Interviewer: The target is a TlpA family protein disulfide reductase from Kineococcus: MRGRVPPPAPGPLPARLALAPRRVVLASLVAAGLAGGTAYAGVRVATHDSLVGALAPPLAGRALDGSWFDLRSWRGGPVLLSVWTPGAAHCREQLRLLSSVQQDLLAGGVRIVGLATTPSPDACREALAASGAEGLLALPDEDGSRADAWGVRQESETFLVSGGGTVLDHLARPVDAPWLAQHATSA

The starting design is a 92-residue minibinder: MLEEIDELLDEKFEELKEDPEAREEALEEFGRAVYELAEEFGLDLDEGINQFRFRFYRRYGLSEEELDELMDPERLREAVEEYRRRVEERAR

Predicted structure:
């Protein structure tokens, strides 16, 4: 992913404790035993807030096309959760890319669902239409609670969820074709 | 902290839309908010700015162009760096 980052994982489970900042610090008793200078300096900031290795948070609701979505109903194969924000600069490029590869990913067993982070579902539909991406399934996030549950902090993030519901990988930047190619060949 | 950032944005948003001078005046408060966000989450400056701007996008549905008009990214960076210097001077 970003090319050269093996997960610097400090090992089991401590990553979940490192926290959406203040809220996760409340579970800090466990974190105190594992926080080294590395977690202190830079790894703590980015990787300790990652869900990688943990069970994916719930994600269910009415999608923008009116259908009902529940991530738990998609067990059995990998799921790519794409977080995008209609007003942000990379949104249309990301949506075009995902739309262009969706059939290849599906043929490889990977499904795509979006989380559209804006107070306006109409803006989300317009962004999909403007990008030629109406075939991409997406949930709105009018109050931001879904993004919060997934620890989303930027306008464009991507999570890869296993068929068993575990978060396998997380990209906290706009997704690109090399990353998708590397992760879409699974299973 | 994130709730406090959202409250600051709500307090300032209508003023920012109407008054270009308010945009400059708000930069000091925004610079402090970005610095505090970055400190709490251990972020570098760019990450803090990006996460702060994300709060605008998701809360008000702004385009990047609209947000840049209300809050110039270079001026925001300068405001964060100015606040950081003040904090470092007080820590001596």
């Amino acid at each position: 992913m970003r090319g050269r980052v093996p997960p610097p994982a400090p090992g089991p489970l401590p990553a979940r404790l490192a926290l959406a900042p203040r809220r996760v610090v409340l579970a800090s008793l466990v974190a105190a035993g594992l926080a080294g200078g590395t977690a202190y300096a830079g790894v703590r900031v980015a990787t300790h807030d990652s869900l990688v290795g943990a069970l994916a948070p719930p994600l269910a609701g009415r999608a923008l096309d009116g259908s009902w979505f529940d991530l738990r109903s998609w067990r059995g194969g990998p799921v790519l959760l794409s977080v995008w924000t209609p007003g942000a600069a990379h949104c249309r490029e990301q949506l075009r890319l995902l739309s262009s590869v969706q059939q290849d990913l599906l043929a490889g067993g990977v499904r795509i669902v979006g989380l559209a982070t804006t107070p306006s579902p109409d803006a989300c539909r317009e962004a999909l239409a403007a990008s030629g991406a109406e075939g991409l399934l997406a949930l709105p996030d009018e109050d931001g609670s879904r993004a919060d549950a997934w620890g989303v902090r930027q306008e464009s993030e991507t999570f890869l969820v296993s068929g068993g519901g575990t978060v396998l990988d997380h990209l906290a930047r706009p997704v690109d074709a090399p990353w998708l190619a590397q992760h879409a060949t699974s299973a | 902290m994130l709730e406090e950032i959202d409250e600051l944005l709500d307090e300032k948003f209508e003023e920012l839309k109407e008054d270009p001078e308010a945009r400059e005046e708000a930069l000091e408060e925004f610079g402090r908010a970005v610095y505090e966000l970055a400190e709490e989450f251990g972020l570098d400056l760019d990450e803090g700015i990006n996460q702060f701007r994300f709060r605008f996008y998701r809360r008000y549905g702004l385009s990047e162009e609209e947000l840049d008009e209300l809050m110039d990214p270079e001026r925001l960076r300068e405001a964060v760096e100015e606040y950081r210097r003040r904090v470092e001077e007080r820590a001596r």

All structures and outcomes here are computed predictions, not assay measurements.

Binder Gly61 sits in a loop, grazing target Thr118 and Pro119. Is Gly61→Tyr beneficial, detrimental or neutral?

Designer: Strongly detrimental, by prediction. The mutant has no reliable bound arrangement, so the starting design remains the baseline. Perhaps the loop, as it sits in this design, cannot accommodate a large ring in place of flexible glycine.

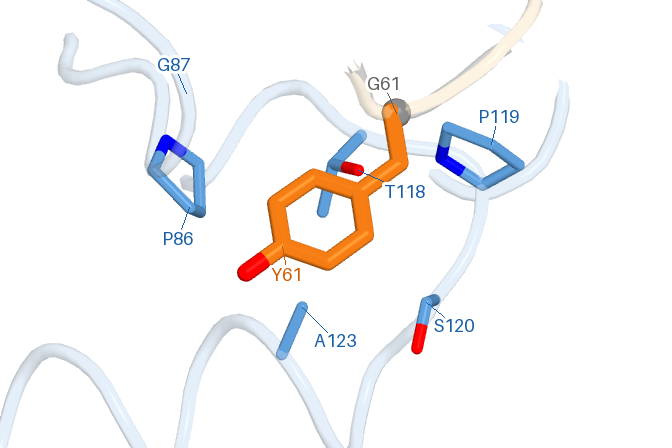
Gly61→Tyr is overlaid on the earlier pose, with the old residue gray, the new one orange, and target residues including Thr118 and Pro119 blue. Only one of the repeated predictions is pictured each time, with dashes for its possible hydrogen bonds; the description keeps to bonds found in a majority of the models.

Interviewer: Binder Phe54, in helix 3, nestles against target Thr117, Val152, Arg153, Gln154 and Glu155. Is Phe54→His likely to strengthen binding?

Designer: No, it is predicted to weaken it greatly, and no convincing complex emerges. Histidine keeps a ring but is smaller and more polar, so it probably covers the nonpolar parts of these residues less well.

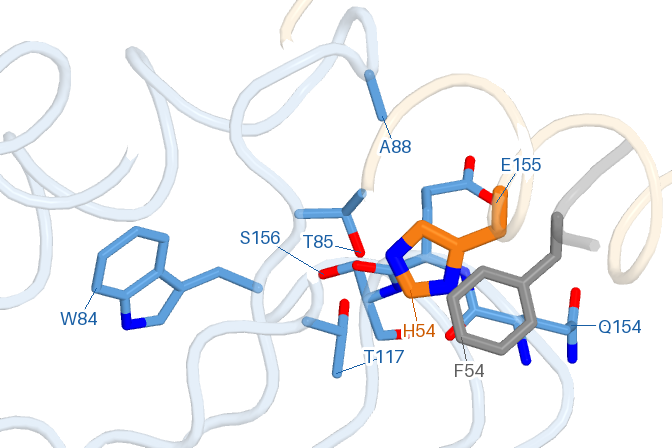
Phe54→His is shown on the earlier pose near target Thr117, Gln154 and Glu155.

Interviewer: Binder Ser63, in the loop, just brushes target Gly87. Which way does Ser63→Thr shift affinity?

Designer: Upward; predicted affinity rises, and this becomes the baseline. The binder adopts a different pose, yet Thr63 still only brushes Gly87, so that contact doesn't explain the gain. The branched side chain may restrict the loop's shape.

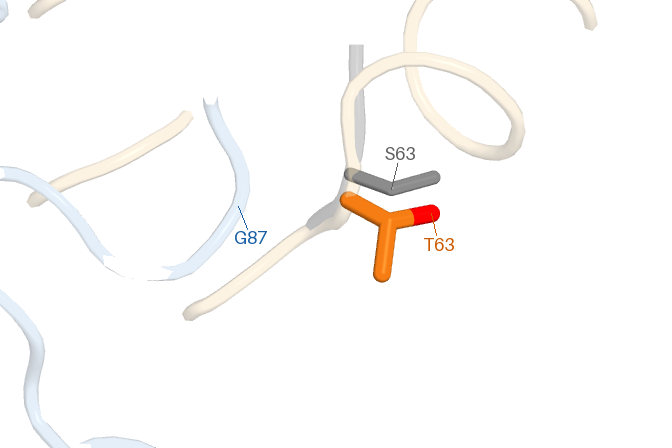
Ser63→Thr is shown beside target Gly87.

Interviewer: Binder Phe41, in helix 2, rests against target Arg153. How would you label Phe41→Asp?

Designer: Beneficial in the predictions, and it is carried forward. Asp41 forms a salt bridge with Arg153, while the pose shifts and binder Arg58 stops packing against target Thr117. Pairing the arginine's positive charge with a carboxylate seems worth more than the lost packing.

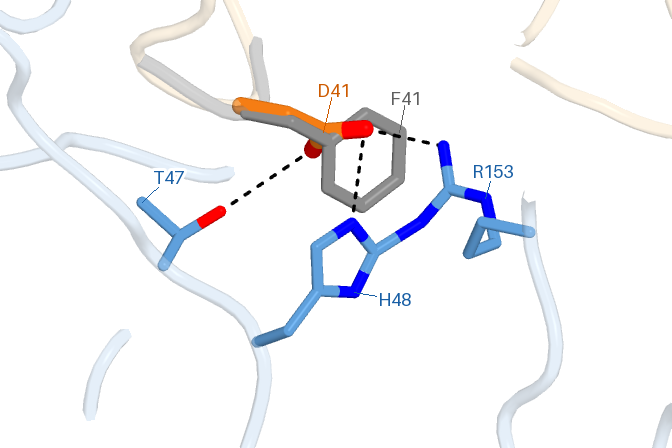
Phe41→Asp is shown near target His48 and Arg153, with the old binder overlaid on the new pose.

Interviewer: Binder Glu4, in helix 1, has no lasting contact with the target. Should Glu4→Gly strengthen binding?

Designer: No, modelled binding is much weaker. Gly4 makes no steady contact either, but the binder moves. Its Lys12 meets target Leu26, and its Phe56 meets target Val30 and Leu34. Meanwhile, target Arg153 loses packing from binder Leu2 and a hydrogen bond from binder Gln51. Glycine may loosen helix 1 and disturb that cluster.

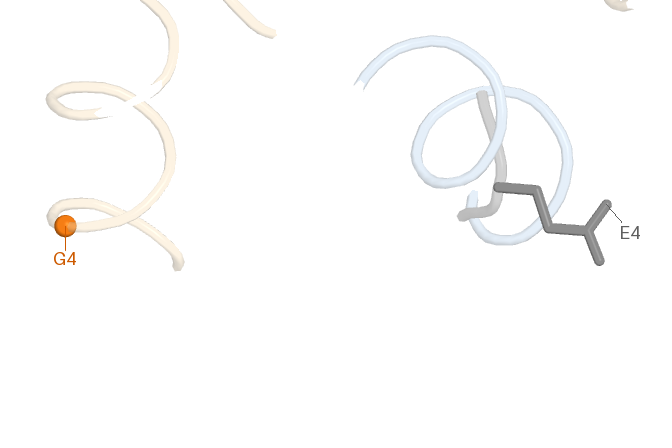
Glu4→Gly is shown on the new pose, with no target residue close enough to draw.

Interviewer: Back to binder Phe54, lying against target Thr117 and the stretch from Val152 to Glu155. Where does Phe54→Ser send affinity?

Designer: Sharply downward, as computed, with no dependable docking. Serine removes the ring altogether. Taken with histidine, it suggests that this patch needs a large hydrophobic side chain.

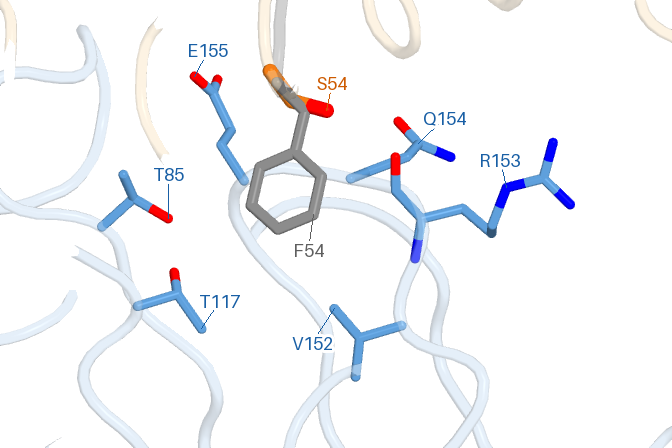
Phe54→Ser is overlaid on the earlier pose among target Thr117, Val152 and Arg153.

Interviewer: Binder Gly61 still only grazes target Thr118 and Pro119. With Thr63 and Asp41 in place, what label does Gly61→Tyr get?

Designer: Beneficial, according to the prediction, and it joins the baseline. Tyr61 lies against target Pro86, Ser120 and Ala123, and as the pose shifts, binder Thr63 loses its contact with target Gly87. Aromatic rings pack well against proline and alanine. The earlier edits may have positioned the loop to accept the same tyrosine that hurt before, though I can't say whether one or both are needed.

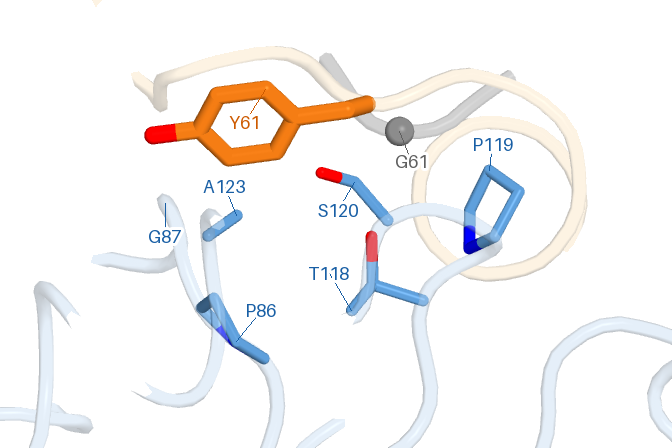
Gly61→Tyr is shown with target Pro86, Ser120 and Ala123.

Interviewer: Binder Arg84, in helix 5, has no consistent partner on the target. Is Arg84→Asn likely to tighten binding?

Designer: No, binding is expected to be far weaker, and the mutant cannot be placed with confidence. The contacts don't explain this. Asparagine is a poor helix former, so the cost may lie in the binder's own fold.

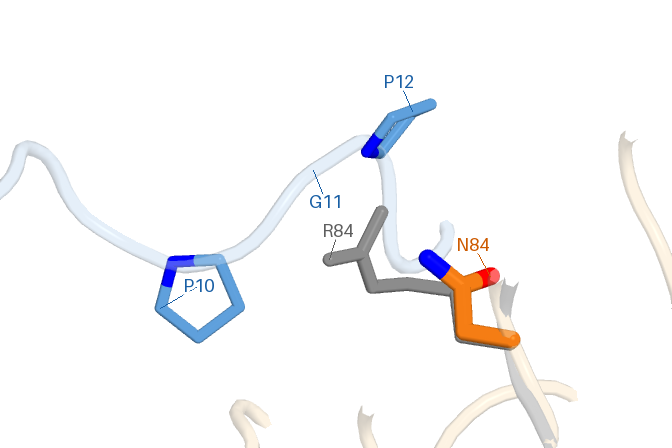
Arg84→Asn is overlaid on the earlier pose near target Pro10, Gly11 and Pro12.

Interviewer: Binder Tyr61 now covers target Pro86, Ser120 and Ala123. In which direction does Tyr61→Trp move affinity?

Designer: Downward; predicted affinity drops steeply. Trp61 lies against target Thr117, Thr118 and Pro119 instead, in a different pose. The larger ring may not fit where tyrosine does, so this position appears sensitive to both shape and surroundings.

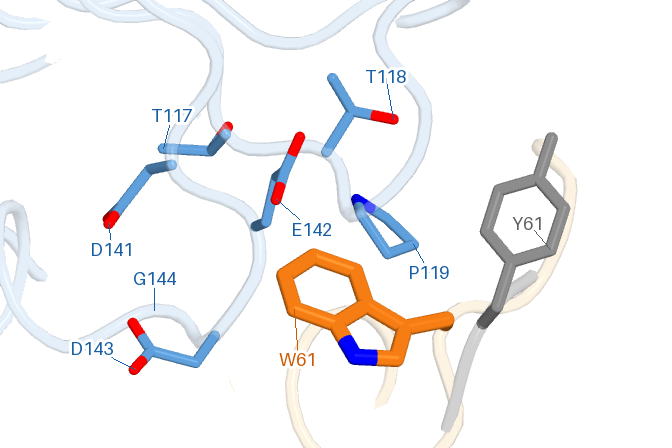
Tyr61→Trp is shown on the new pose by target Thr117, Thr118 and Pro119.

Interviewer: Binder Glu39, in helix 2, makes no stable target contact. Is Glu39→Gln helpful, harmful or neutral?

Designer: Neutral, by prediction, so the baseline keeps Glu39. The pose shifts, but Gln39 finds no steady partner either. The charge here probably matters little.

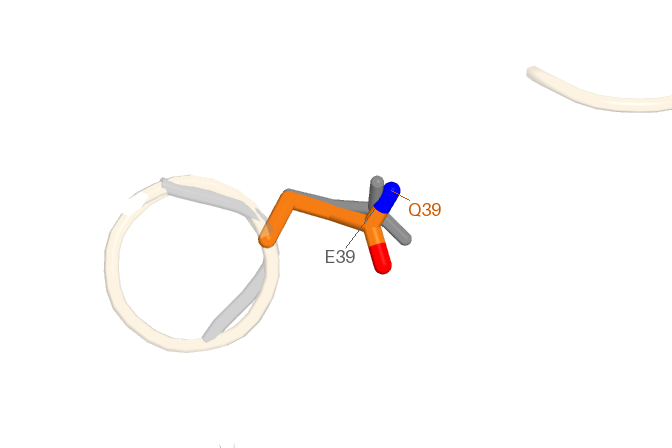
Glu39→Gln is shown on the new pose, with no target residue within drawing range.

Interviewer: Binder Leu2, in helix 1, leans on target Arg153. Would Leu2→Ser strengthen binding?

Designer: No, computed binding is much poorer, with no trustworthy pose. Leucine can cover the hydrocarbon portion of an arginine side chain, and serine is probably too short and polar to do so.

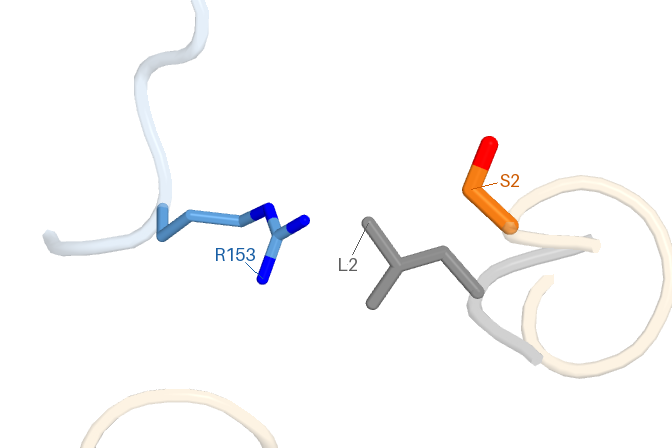
Leu2→Ser is overlaid on the earlier pose beside target Arg153.

Interviewer: Binder Arg84 still lacks a steady target contact. Which way does Arg84→His take affinity?

Designer: Neither way; modelled affinity is about unchanged, and Arg84 stays. The pose shifts, and His84 has no regular partner. Arginine itself therefore seems dispensable, which points to something particular about asparagine in the earlier loss.

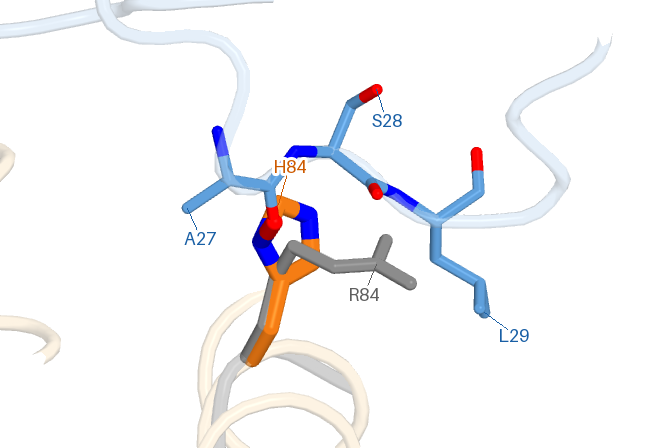
Arg84→His is shown on the new pose near target Ala27, Ser28 and Leu29.

Interviewer: Binder Gln51, in helix 3, both hydrogen-bonds to target Arg153 and packs against it. What label fits Gln51→Trp?

Designer: Highly detrimental, the prediction says. Trp51 keeps the packing but loses the hydrogen bond. In the shifted pose, binder Leu43 reaches target Arg153, binder Arg55 forms a salt bridge with target Asp148, and binder Arg58 meets target Thr117. However, binder Leu2 leaves Arg153, Arg58 loses its hydrogen bond to the backbone of target Gly144, and binder Glu64 stops packing against target Ala89. The new contacts apparently cannot make up for those losses and for glutamine's hydrogen-bond acceptor.

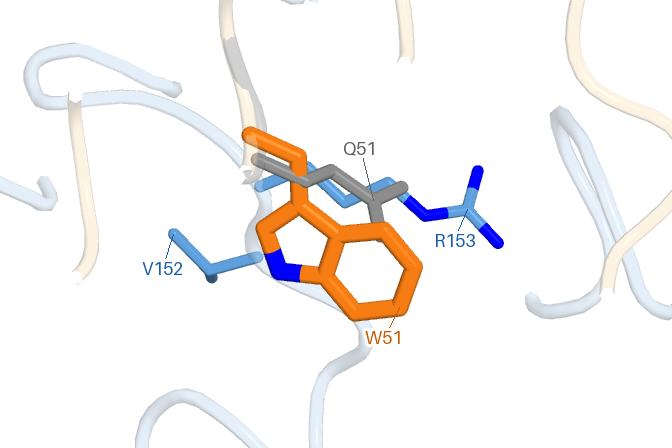
Gln51→Trp is shown on the new pose with target Val152 and Arg153.

Interviewer: Binder Tyr57, also in helix 3, sits against target Thr85 and Ala88. Is Tyr57→Leu likely to improve binding?

Designer: No, it is predicted to weaken it substantially. Leu57 only skims Thr85, and the pose shifts. Binder Glu64 gains packing against target Ala88 and a hydrogen bond to the backbone of target Ala89, but leucine probably lacks the reach and flat face to cover this loop.

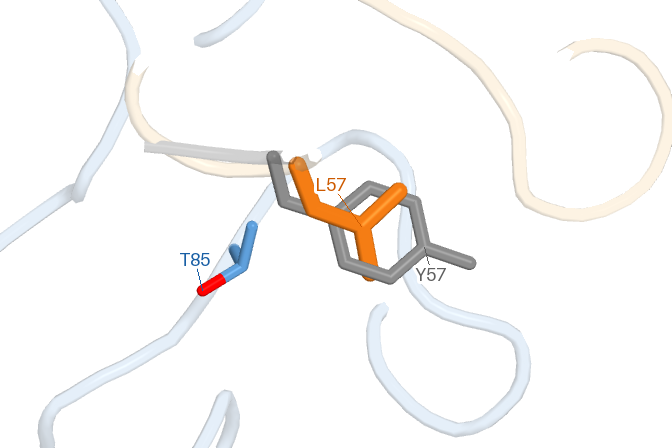
Tyr57→Leu is shown on the new pose next to target Thr85.

Interviewer: Binder Arg59, in helix 3, makes only glancing contact with target Pro119. How does Arg59→Trp shift affinity?

Designer: Far downward in the predictions, with no well-defined complex. So faint a contact doesn't account for that. A bulky ring replacing a flexible, charged side chain might disturb the nearby binder loop.

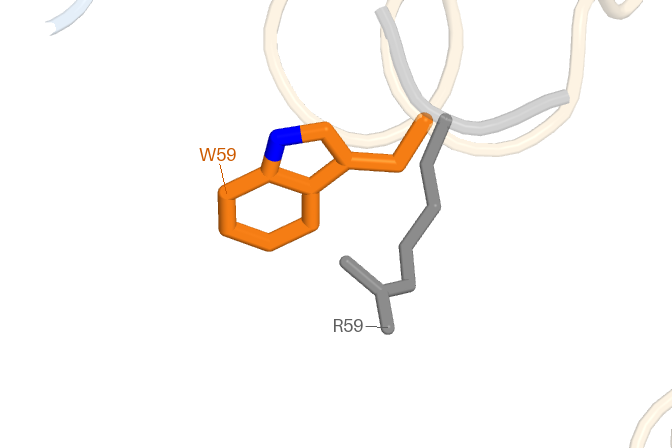
Arg59→Trp is overlaid on the earlier pose, with no target residue near enough to show.

Interviewer: Binder Asp41 has its salt bridge with target Arg153. Is Asp41→Glu beneficial, detrimental or neutral?

Designer: Neutral, as modelled, so Asp41 stays. Glu41 keeps the salt bridge through a shift in pose. Negative charge seems to matter more here than exact length.

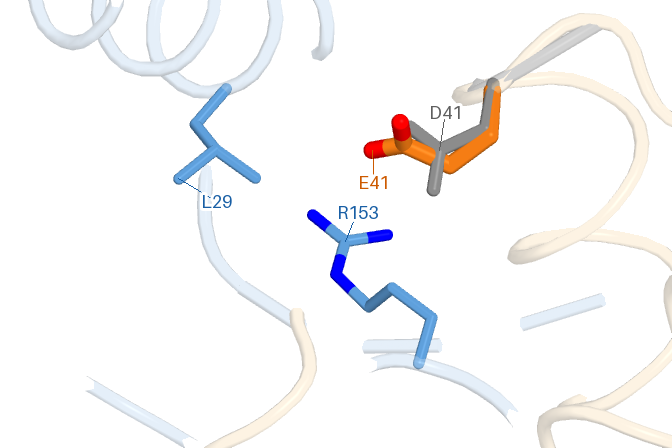
Asp41→Glu is shown on the new pose with target Leu29 and Arg153.

Interviewer: Next door in helix 2, binder Glu40 has no persistent target contact. Is Glu40→Lys likely to strengthen binding?

Designer: No, predicted binding is about the same, and the baseline stands. The pose shifts and Lys40 lightly touches target Tyr40 and Arg44, probably too loosely for the charge reversal to count.

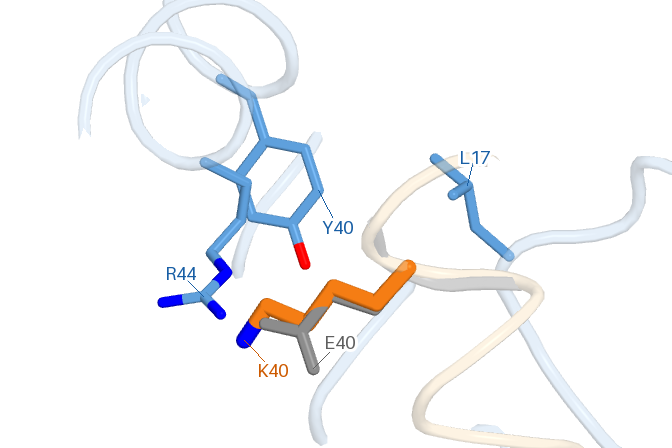
Glu40→Lys is shown on the new pose near target Leu17, Tyr40 and Arg44.

Interviewer: Return to binder Gln51, with its packing and hydrogen bond to target Arg153. Which direction does affinity take with Gln51→Leu?

Designer: Downward; computed affinity falls a long way, and no clear docking remains. Leucine is close to glutamine in size but its side chain cannot hydrogen-bond. Together with tryptophan, it suggests that the polar interaction matters beyond simple fit.

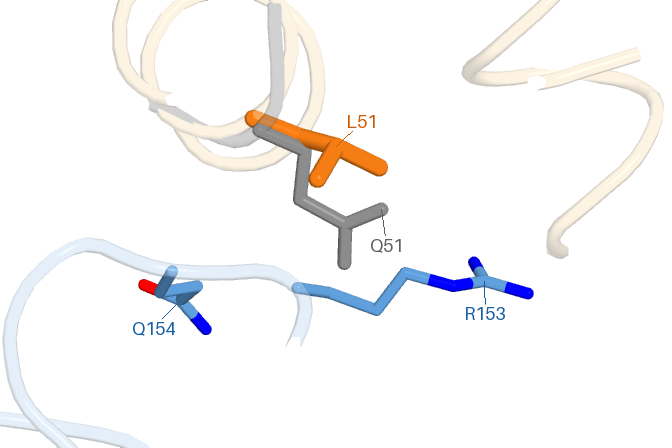
Gln51→Leu is overlaid on the earlier pose beside target Arg153 and Gln154.

Interviewer: Which design is best overall?

Designer: The one carrying Phe41→Asp + Gly61→Tyr + Ser63→Thr. It has a confidently modelled interface and is predicted to bind far better than the start.

Its sequence is: MLEEIDELLDEKFEELKEDPEAREEALEEFGRAVYELAEEDGLDLDEGINQFRFRFYRRYYLTEEELDELMDPERLREAVEEYRRRVEERAR

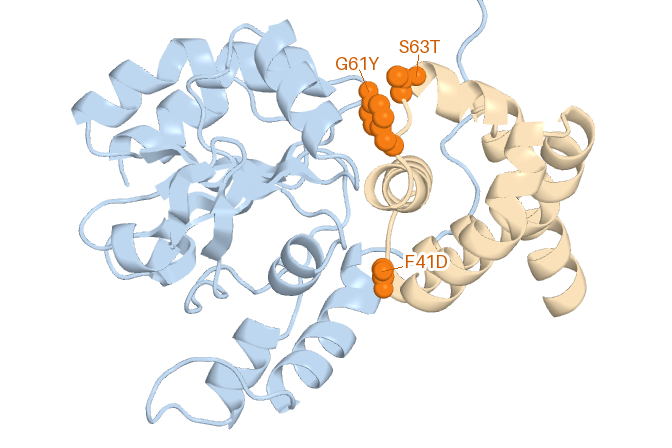
The whole final complex shows the target in pale blue and the binder in pale orange, with the side chains of Asp41, Tyr61 and Thr63 as orange spheres.

Interviewer: What does this target want from a binder?

Designer: The predictions favor surrounding target Arg153 with complementary chemistry: an acid, aspartate or glutamate, at binder position 41, a hydrogen-bonding glutamine at 51, and a hydrophobic leucine at 2.

They also favor well-fitted aromatic rings. Binder Phe54 covers target Thr117 and Val152 through Glu155, and binder Tyr57 covers target Thr85 and Ala88. Binder Tyr61 adds target Pro86, Ser120 and Ala123, though its benefit appears only in the design already carrying Thr63 and Asp41.

Binder Arg58 pairs with target Asp148 and hydrogen-bonds to the backbone of target Gly144, while binder Glu64 makes a backbone-to-backbone hydrogen bond with target Gly87 and rests against target Ala89. No mutant tests these two directly.

The predictions argue against smaller, polar residues at binder positions 2 and 54, leucine at 57, tryptophan at 59 or 61, and losing the hydrogen bond at 51. Away from the main contacts, some charge changes are tolerated, but poor helix formers, glycine at 4 and asparagine at 84, are strongly disfavored.